Substitutions in a nanobody directed at an actinomycete acyl carrier protein

The starting design is a 120-residue nanobody (VHH), modeled against a largely helical site on an acyl carrier protein from Actinomycetes. Structures and outcomes alike are computed, so every effect on binding is a prediction.

Target sequence: MASIPQLGALEIAPLARDAWTEVLGHDRFTDQDFFFSVGGNSLAAIRLMRLLGGQLGVRLPVRMLFEQQSVELLAETAAAHLRELAVEDGAEPSQVQEEQAR

Starting design: EVQLVESGGGLVQPGGSLRLSCAASGFTDEILLMAWFRQAPGKEREFVAESVTADYINYGASVVGRFTMSRDDSKNTVYLQMNSLRAEDTAVYYCAAWVLPSPDLITIYWGQGTLVTVSS

Predicted structure:
Amino acid sequence: MASIPQLGALEIAPLARDAWTEVLGHDRFTDQDFFFSVGGNSLAAIRLMRLLGGQLGVRLPVRMLFEQQSVELLAETAAAHLRELAVEDGAEPSQVQEEQAR
Amino acid sequence: EVQLVESGGGLVQPGGSLRLSCAASGFTDEILLMAWFRQAPGKEREFVAESVTADYINYGASVVGRFTMSRDDSKNTVYLQMNSLRAEDTAVYYCAAWVLPSPDLITIYWGQGTLVTVSS
């Protein structure tokens, strides 16, 4: 697999928005709306973070959504998370191993 | 008044076991997730385990395979079974709850902690 450029919040936001649409079953929200205010629940949150994590090639804990409740905030925090992983090789040593091709 | 009260900490030898409990009381709003964190002296608070449902439980890398989180809904209590304890597990262990009082607000409550010391 070729190396993938590190994604920023601008690239992650549409991925997060599409994932929200899929798990909520509708698109009636803005990037500033809170997940639970537009029909979210705990099970949908788990599905969302698995979907988004899969697209980003990393594991995203569901607490990230609970702390960063909107598309905009989630995208910013996910981008920061990816930057942190790129700097620190051992950030996820045992549960999920995602390795860039070298 | 909402409270999380941890108990079960103590002094234990390496290789030993302890079971922590966290009793939740006074919660009238939905609890989205309960978690265990720990903080060793001079270190940042570290994620240990979290549960959303009986089928969603995640562990921190340093404790996977040694610690087991569980819940007893009839007692409003979560547990942390800690096995194969090591010196680096020495810390104050905190219970935390993510609570949804309204669709646009998530509030995090923290217990006051219980000390676990793993030492010969």

Numbering is sequential along each chain, without an antibody scheme. In the binder's CDR1, Leu32 and Leu33 lie against target Phe66 and also reach Phe36 and Arg63, respectively. In CDR2, Glu50 forms a salt bridge with target Arg63, Val52 and Tyr56 cover target Ile46, and Asn58 hydrogen-bonds to target Arg59. In CDR3, Trp98 spans target Arg63, Phe66 and Glu67, while the rest of the loop meets target Phe34, Phe36, Ser37 and Gln69. All substitutions are in the binder.

Variant 1. Benchmarked against the starting design, Leu32→Glu with Asn58→Tyr ranks higher for predicted binding. In CDR1, Glu32 gives up target Phe36, keeps Phe66 and gains a hydrogen bond to Ser42. In CDR2, Asn58 only bonded to target Arg59, whereas Tyr58 bonds to its backbone and lies along Arg59, Leu60 and Pro61. The broad ring plausibly suits this loop, although either substitution could supply the gain. Both are carried forward.

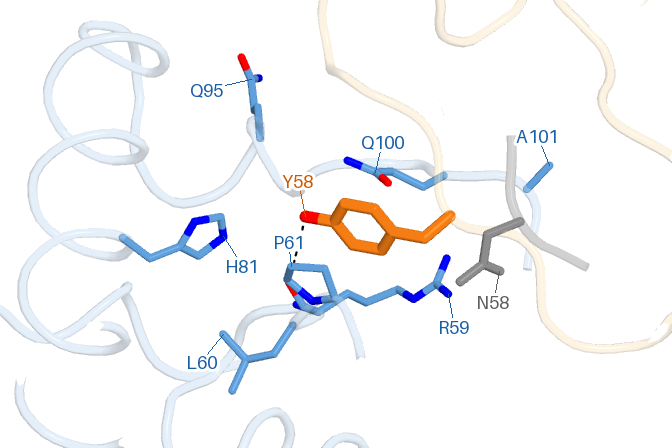
Asn58→Tyr beside target Arg59, Leu60 and Pro61, with the old side chain in gray, the new one in orange and target residues in blue. Dashes in these pictures mark polar contacts in a single prediction; some don't hold up in repeat predictions, and the text doesn't count them.

Variant 2. When Tyr58→Asp and Ile106→Lys are applied to the best design so far, binding is expected to weaken. Asp58 still touches target Arg59 but loses the backbone bond, Leu60 and Pro61. In CDR3, Lys106 leaves target Phe66 and Gln69 for Glu67, bonding to its backbone. Both new charges sit near opposite ones, yet this apparently does not repay the lost nonpolar contact. The pair is dropped.

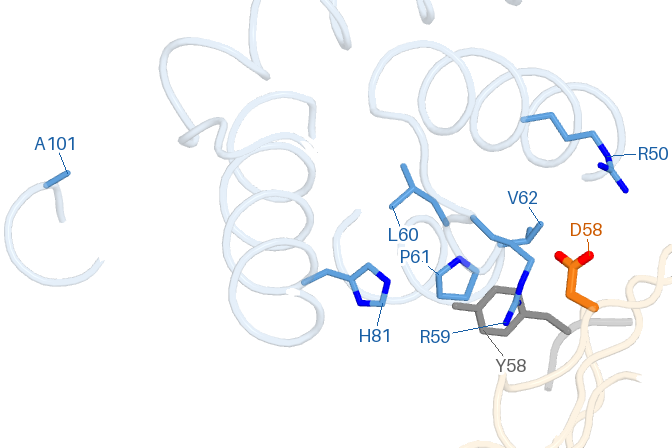
Tyr58→Asp, with target Arg59, Leu60, Pro61 and Val62.

Variant 3. For Tyr56→Asn with Pro103→Phe, the predicted effect on binding is strongly unfavorable, and neither is kept. Tyr56 had covered target Ile46 and Val62 and bonded to the Leu60 and Val62 backbone, while Pro103 rested on target Phe36 and Ser37. The variant cannot be placed reliably, so its contacts are unknown. Losing the proline may loosen CDR3, but the two effects cannot be separated.

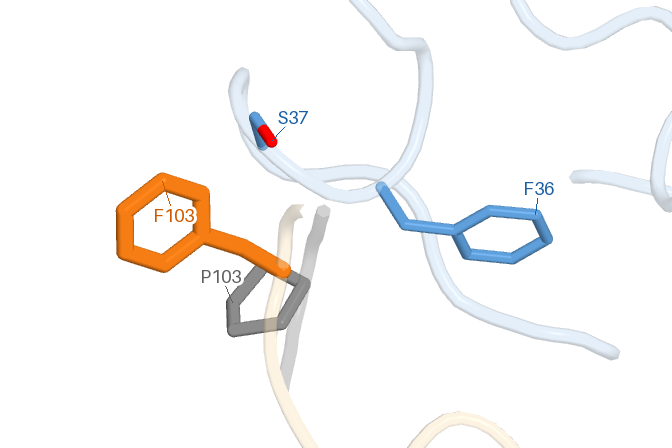
Pro103→Phe near target Phe36 and Ser37, with the variant laid onto the earlier design's pose.

Variant 4. For this binder, Thr53→Trp with Tyr58→Thr is predicted to hinder binding severely. In CDR2, Trp53 turns a marginal approach to target Leu43 into real contact, but Thr58 only grazes target Arg59 and Pro61. The binder shifts, losing the salt bridge from Glu50 to target Arg63. Added bulk at 53, lost coverage at 58, or both may displace it. The variant is discarded.

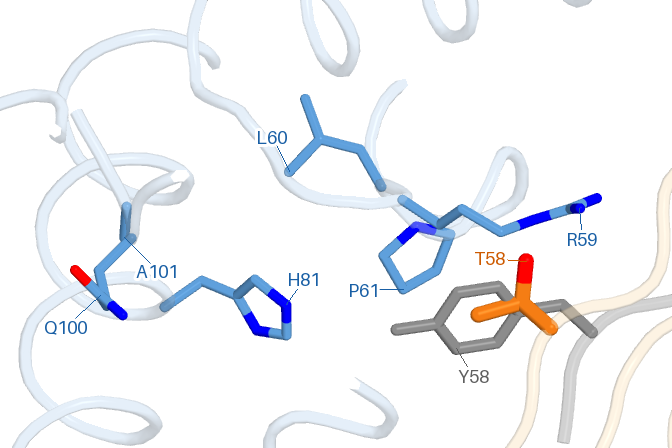
Tyr58→Thr, with target Arg59, Leu60 and Pro61.

Variant 5. Comparing Leu33→Ser plus Tyr59→Phe with the best design so far gives the latter a large predicted advantage, so it stays. The variant has no dependable placement. Leu33 had fitted against target Val62, Arg63 and Phe66, whereas Tyr59, in CDR2, only brushed target Gln100. A small polar serine at that central, largely nonpolar patch is the likelier cause.

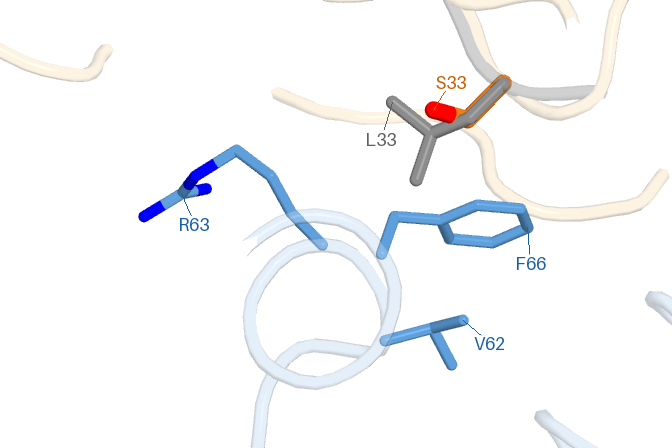
Leu33→Ser near target Val62, Arg63 and Phe66, with the variant laid onto the earlier design's pose.

Variant 6. Benchmarked against the best design so far, Tyr59→Leu with Asp104→Ser ranks about equally for predicted binding and is not adopted. Leu59 makes no lasting target contact, and Ser104 in CDR3 meets target Phe34 as the aspartate did. Neither the ring at 59 nor the charge at 104 appears essential.

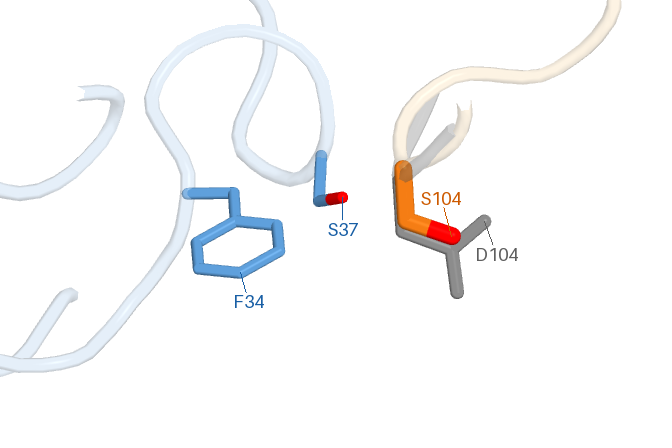
Asp104→Ser, with target Phe34 and Ser37.

Variant 7. When Leu33→Asn, Tyr58→Arg and Tyr59→Arg are applied, binding is expected to weaken sharply, and none is retained. No reliable complex emerges. The variant removes both the leucine against target Val62 and Phe66 and the ring along target Pro61. It also introduces positive charges near target Arg59, which may add repulsion.

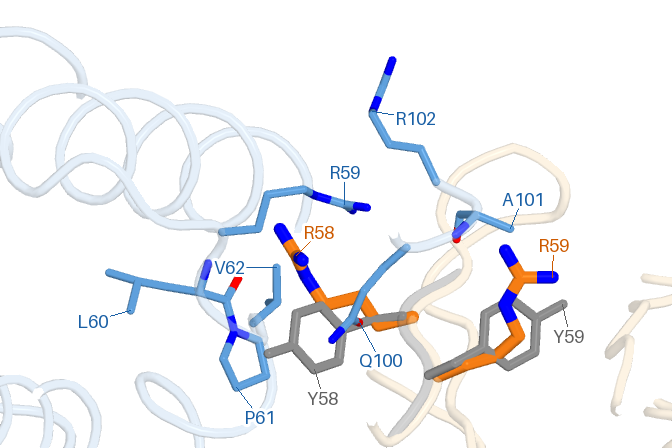
Tyr58→Arg and Tyr59→Arg near target Arg59, Leu60 and Pro61, with the variant laid onto the earlier design's pose.

Variant 8. The prediction for Glu32→His, Tyr56→Phe and Ile106→Asp together is strongly unfavorable, and they are dropped. The binder's position is uncertain, so the cause is unresolved. His32 replaces the partner of target Ser42, and Phe56 lacks a hydroxyl to offer the backbone around target Val62. Asp106 puts a charge where isoleucine met target Phe66, close to the like-charged Glu67.

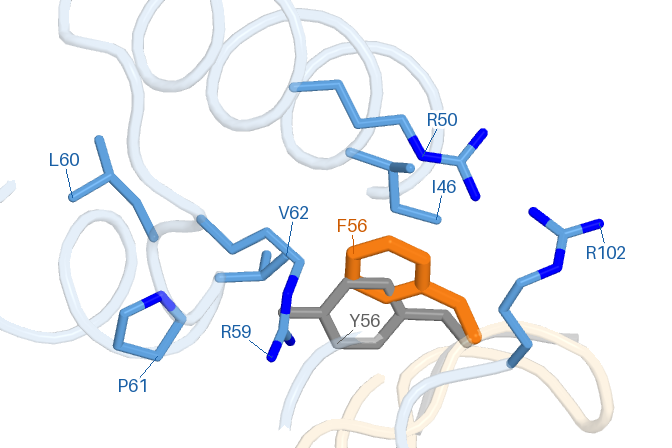
Tyr56→Phe, with target Ile46, Leu60, Pro61 and Val62.

Variant 9. For this binder, Tyr59→His with Leu100→Lys is predicted to hinder binding, and the pair is set aside. His59 remains peripheral, just reaching target Gln97. In CDR3, Leu100 had touched both target Phe36 and Phe66, but Lys100 keeps only Phe36. A branched nonpolar side chain probably suits these rings better, and a new hydrogen bond from binder Asp104 to target Ser37 does not make up the difference.

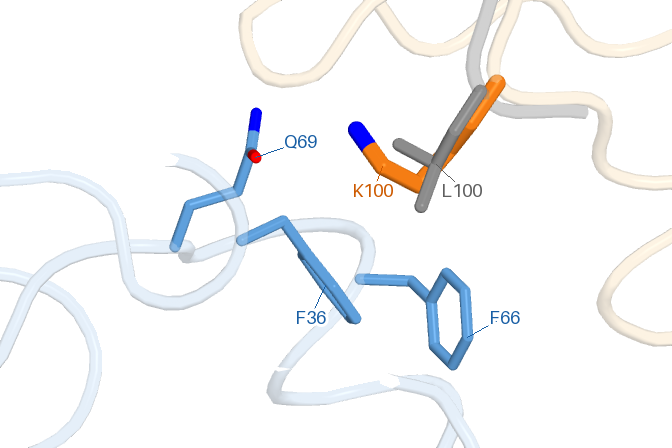
Leu100→Lys, with target Phe36, Phe66 and Gln69.

Variant 10. Between Ile57→Ala plus Tyr58→Ile and the best design so far, the predicted advantage lies heavily with the latter, which is retained. The variant finds no trustworthy placement. Ile57, in CDR2, had only skimmed target Arg59 and Arg102, so suspicion falls mainly on position 58. Isoleucine is nonpolar but lacks the flat face and hydroxyl of the tyrosine that lay along the target loop.

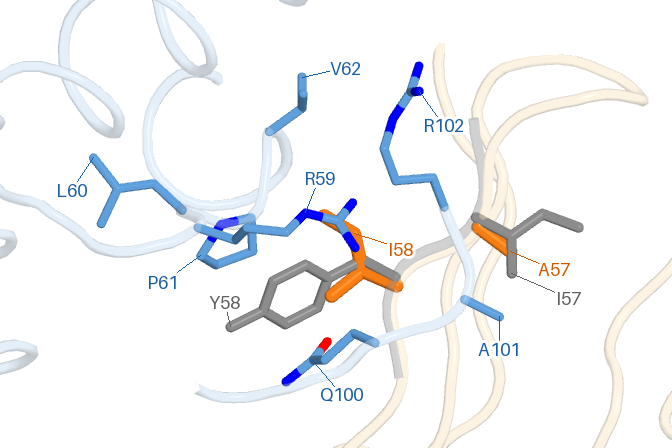
Tyr58→Ile and Ile57→Ala near target Arg59, Leu60 and Pro61, with the variant laid onto the earlier design's pose.

Variant 11. Benchmarked against the best design so far, Thr53→Leu, Asp55→Asn and Ile106→Leu together rank lower for predicted binding and are not kept. Leu53 gains firm contact with target Ile46, Asn55 stays at the margin of the interface, and Leu106 moves from target Phe66 and Gln69 to Glu67. The binder shifts, separating Leu33 from target Val62 and Trp98 from target Phe66. As in variant 4, a larger residue at 53 accompanies displacement, though it is not shown to cause it.

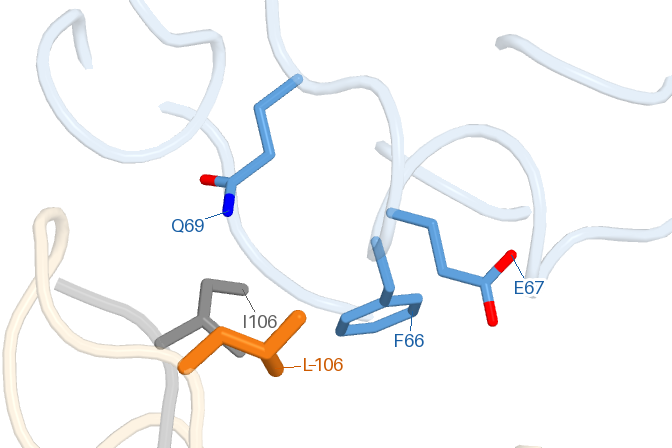
Ile106→Leu, with target Phe66, Glu67 and Gln69.

Variant 12. When Ile106→Val and Ile108→Thr are applied in CDR3, binding is expected to strengthen, and both are carried forward. Val106 keeps target Gln69 but makes no steady contact with Phe66, and position 108 has no stable target contact before or after. Binder Tyr56 also loses its bond to the target Leu60 backbone. The contacts do not explain the gain.

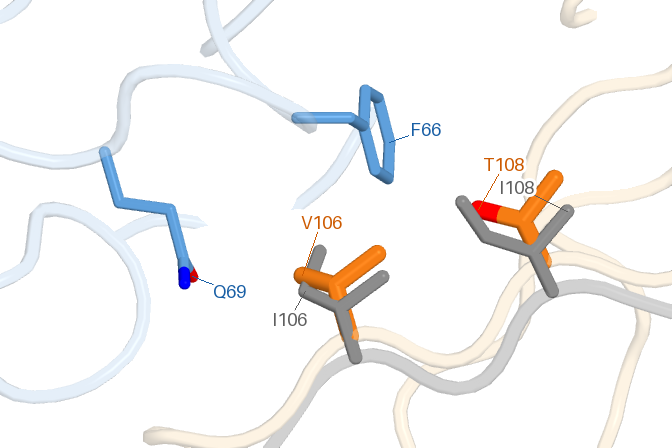
Ile106→Val and Ile108→Thr, with target Phe66 and Gln69.

Variant 13. For Asp29→Phe, Ile57→Gln and Trp98→Tyr together, the predicted effect is favorable, and this becomes the best design so far. Tyr98 preserves the tryptophan's contacts with target Arg63 and Phe66 and adds a hydrogen bond to Glu67, plausibly through its hydroxyl. Position 57, previously marginal, now bonds through its own backbone to target Arg59. Position 29, in CDR1, remains off the interface. The new bonds may account for the gain, but no substitution is isolated.

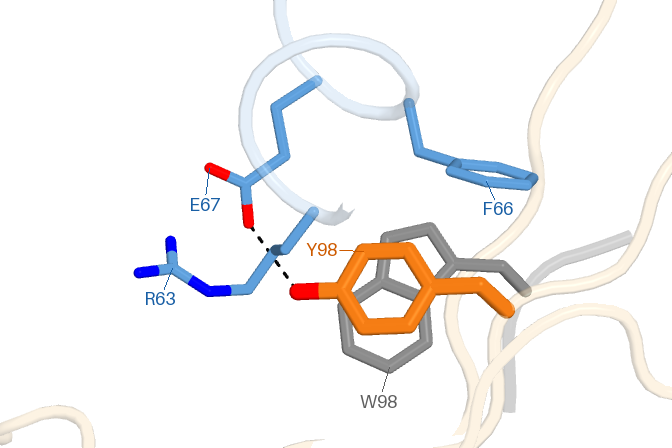
Trp98→Tyr, with target Arg63, Phe66 and Glu67.

Variant 14. For this binder, Glu50→Asp with Tyr58→Pro is predicted to hinder binding greatly, and both are discarded. Glu50 had formed the salt bridge with target Arg63 and bonded to the Val62 and Arg63 backbone. The variant binds in a different modeled orientation, with Asp50 bonding to target Ser42 and Pro58 scarcely reaching it. Aspartate may be too short for the original bonds, and proline probably cannot replace the ring along the target loop.

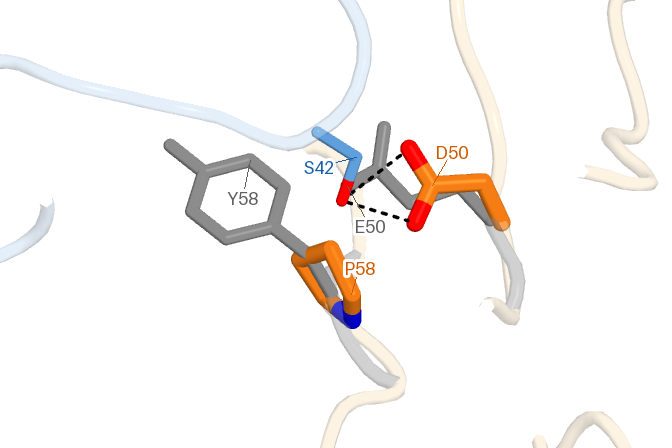
Tyr58→Pro and Glu50→Asp near target Ser42, with the old binder laid onto the new pose.

Variant 15. Tyr56→Gln plus Tyr59→Gln against the best design so far is roughly a tie in predicted binding, so neither is adopted. Gln56 keeps target Ile46 but loses Val62 and its backbone bond, while Gln59 has no steady contact. A new hydrogen bond from binder Tyr58 to target His81 may compensate. Tyr56 thus appears replaceable here, which cautions against blaming it alone for variants 3 and 8.

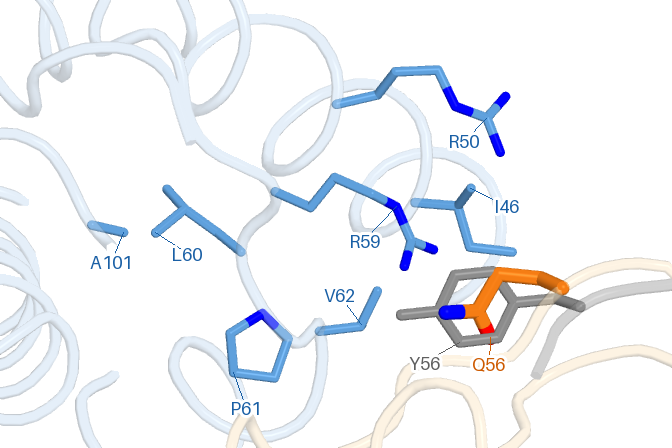
Tyr56→Gln, with target Ile46, Leu60, Pro61 and Val62.

Variant 16. Benchmarked against the best design so far, Leu33→Asp with Tyr59→Trp ranks far lower for predicted binding and is dropped. The model cannot settle on a placement. Position 59 had little contact to lose, whereas Leu33 sat against target Val62, Arg63 and Phe66. As with serine and asparagine, a polar residue seems a poor fit, even with a charge complementary to Arg63.

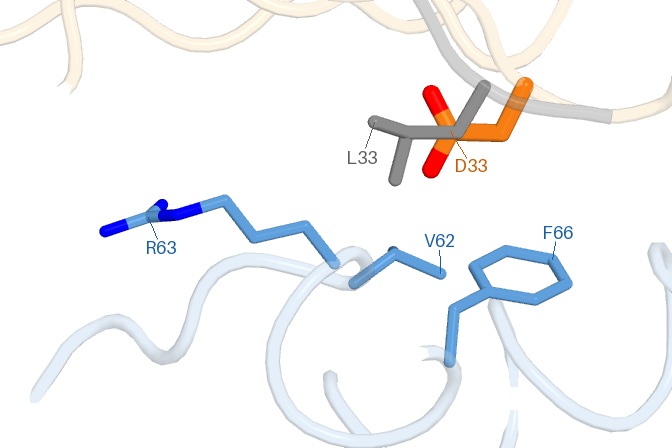
Leu33→Asp near target Val62, Arg63 and Phe66, with the variant laid onto the earlier design's pose.

Variant 17. When Thr53→Asp, Tyr59→Phe and Tyr98→Glu are applied, binding is expected to weaken greatly, and none is kept. No reliable arrangement is found. Positions 53 and 59 had only slight contacts, but Tyr98 lay against target Arg63 and Phe66 and bonded to Glu67. Glu98 removes that ring and may repel Glu67, while Asp53 brings a charge near the nonpolar target Leu43 and Ile46.

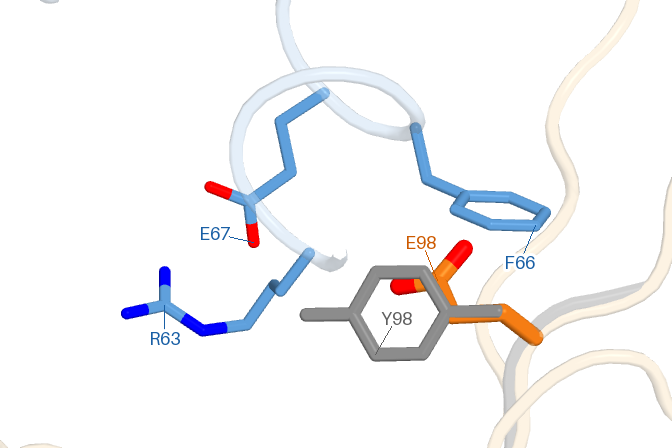
Tyr98→Glu near target Arg63, Phe66 and Glu67, with the variant laid onto the earlier design's pose.

The best design overall is variant 13, which carries Asp29→Phe, Leu32→Glu, Ile57→Gln, Asn58→Tyr, Trp98→Tyr, Ile106→Val and Ile108→Thr. Its predicted binding is far better than that of the start, and its interface is modeled with confidence.

Final design: EVQLVESGGGLVQPGGSLRLSCAASGFTFEIELMAWFRQAPGKEREFVAESVTADYQYYGASVVGRFTMSRDDSKNTVYLQMNSLRAEDTAVYYCAAYVLPSPDLVTTYWGQGTLVTVSS

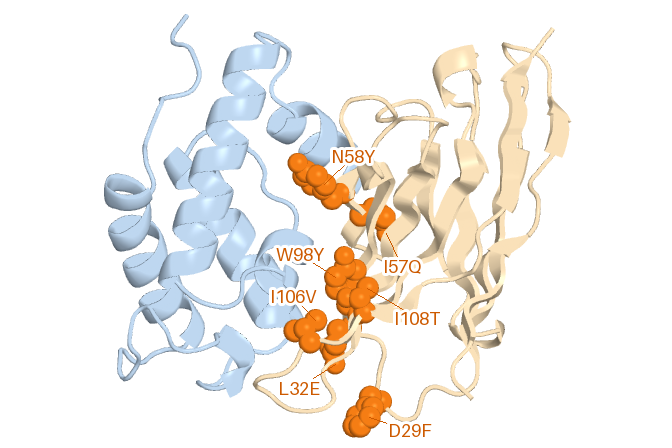
The final complex, with the target in pale blue, the binder in pale orange and side chains that differ from the start as orange spheres.

The predictions favor a binder centered on target Val62, Arg63 and Phe66, although every variant combines substitutions and single-position preferences remain inferences. That patch suits a nonpolar residue at binder position 33 and an aromatic one at 98, where tyrosine also bonds to target Glu67. Target Arg63 is paired with the long acidic side chain of binder Glu50 and flanked by framework Phe37 and Phe47. The target loop from Arg59 to Pro61 favors tyrosine at 58, as every variant replacing it fares worse.

Around this core, the favored design places Leu100 against target Phe36 and Phe66, Pro103 against target Ser37, Glu32 at target Ser42, and a compact valine at 106 beside target Gln69. Binder positions 56, 59 and 104 accept at least some polar replacements. The predictions argue against polar residues at 33, charges at 98, 100 or 106, a shorter side chain at 50 and added bulk at 53. They give little reason to trade a well-fitted nonpolar contact for a nearby opposite charge.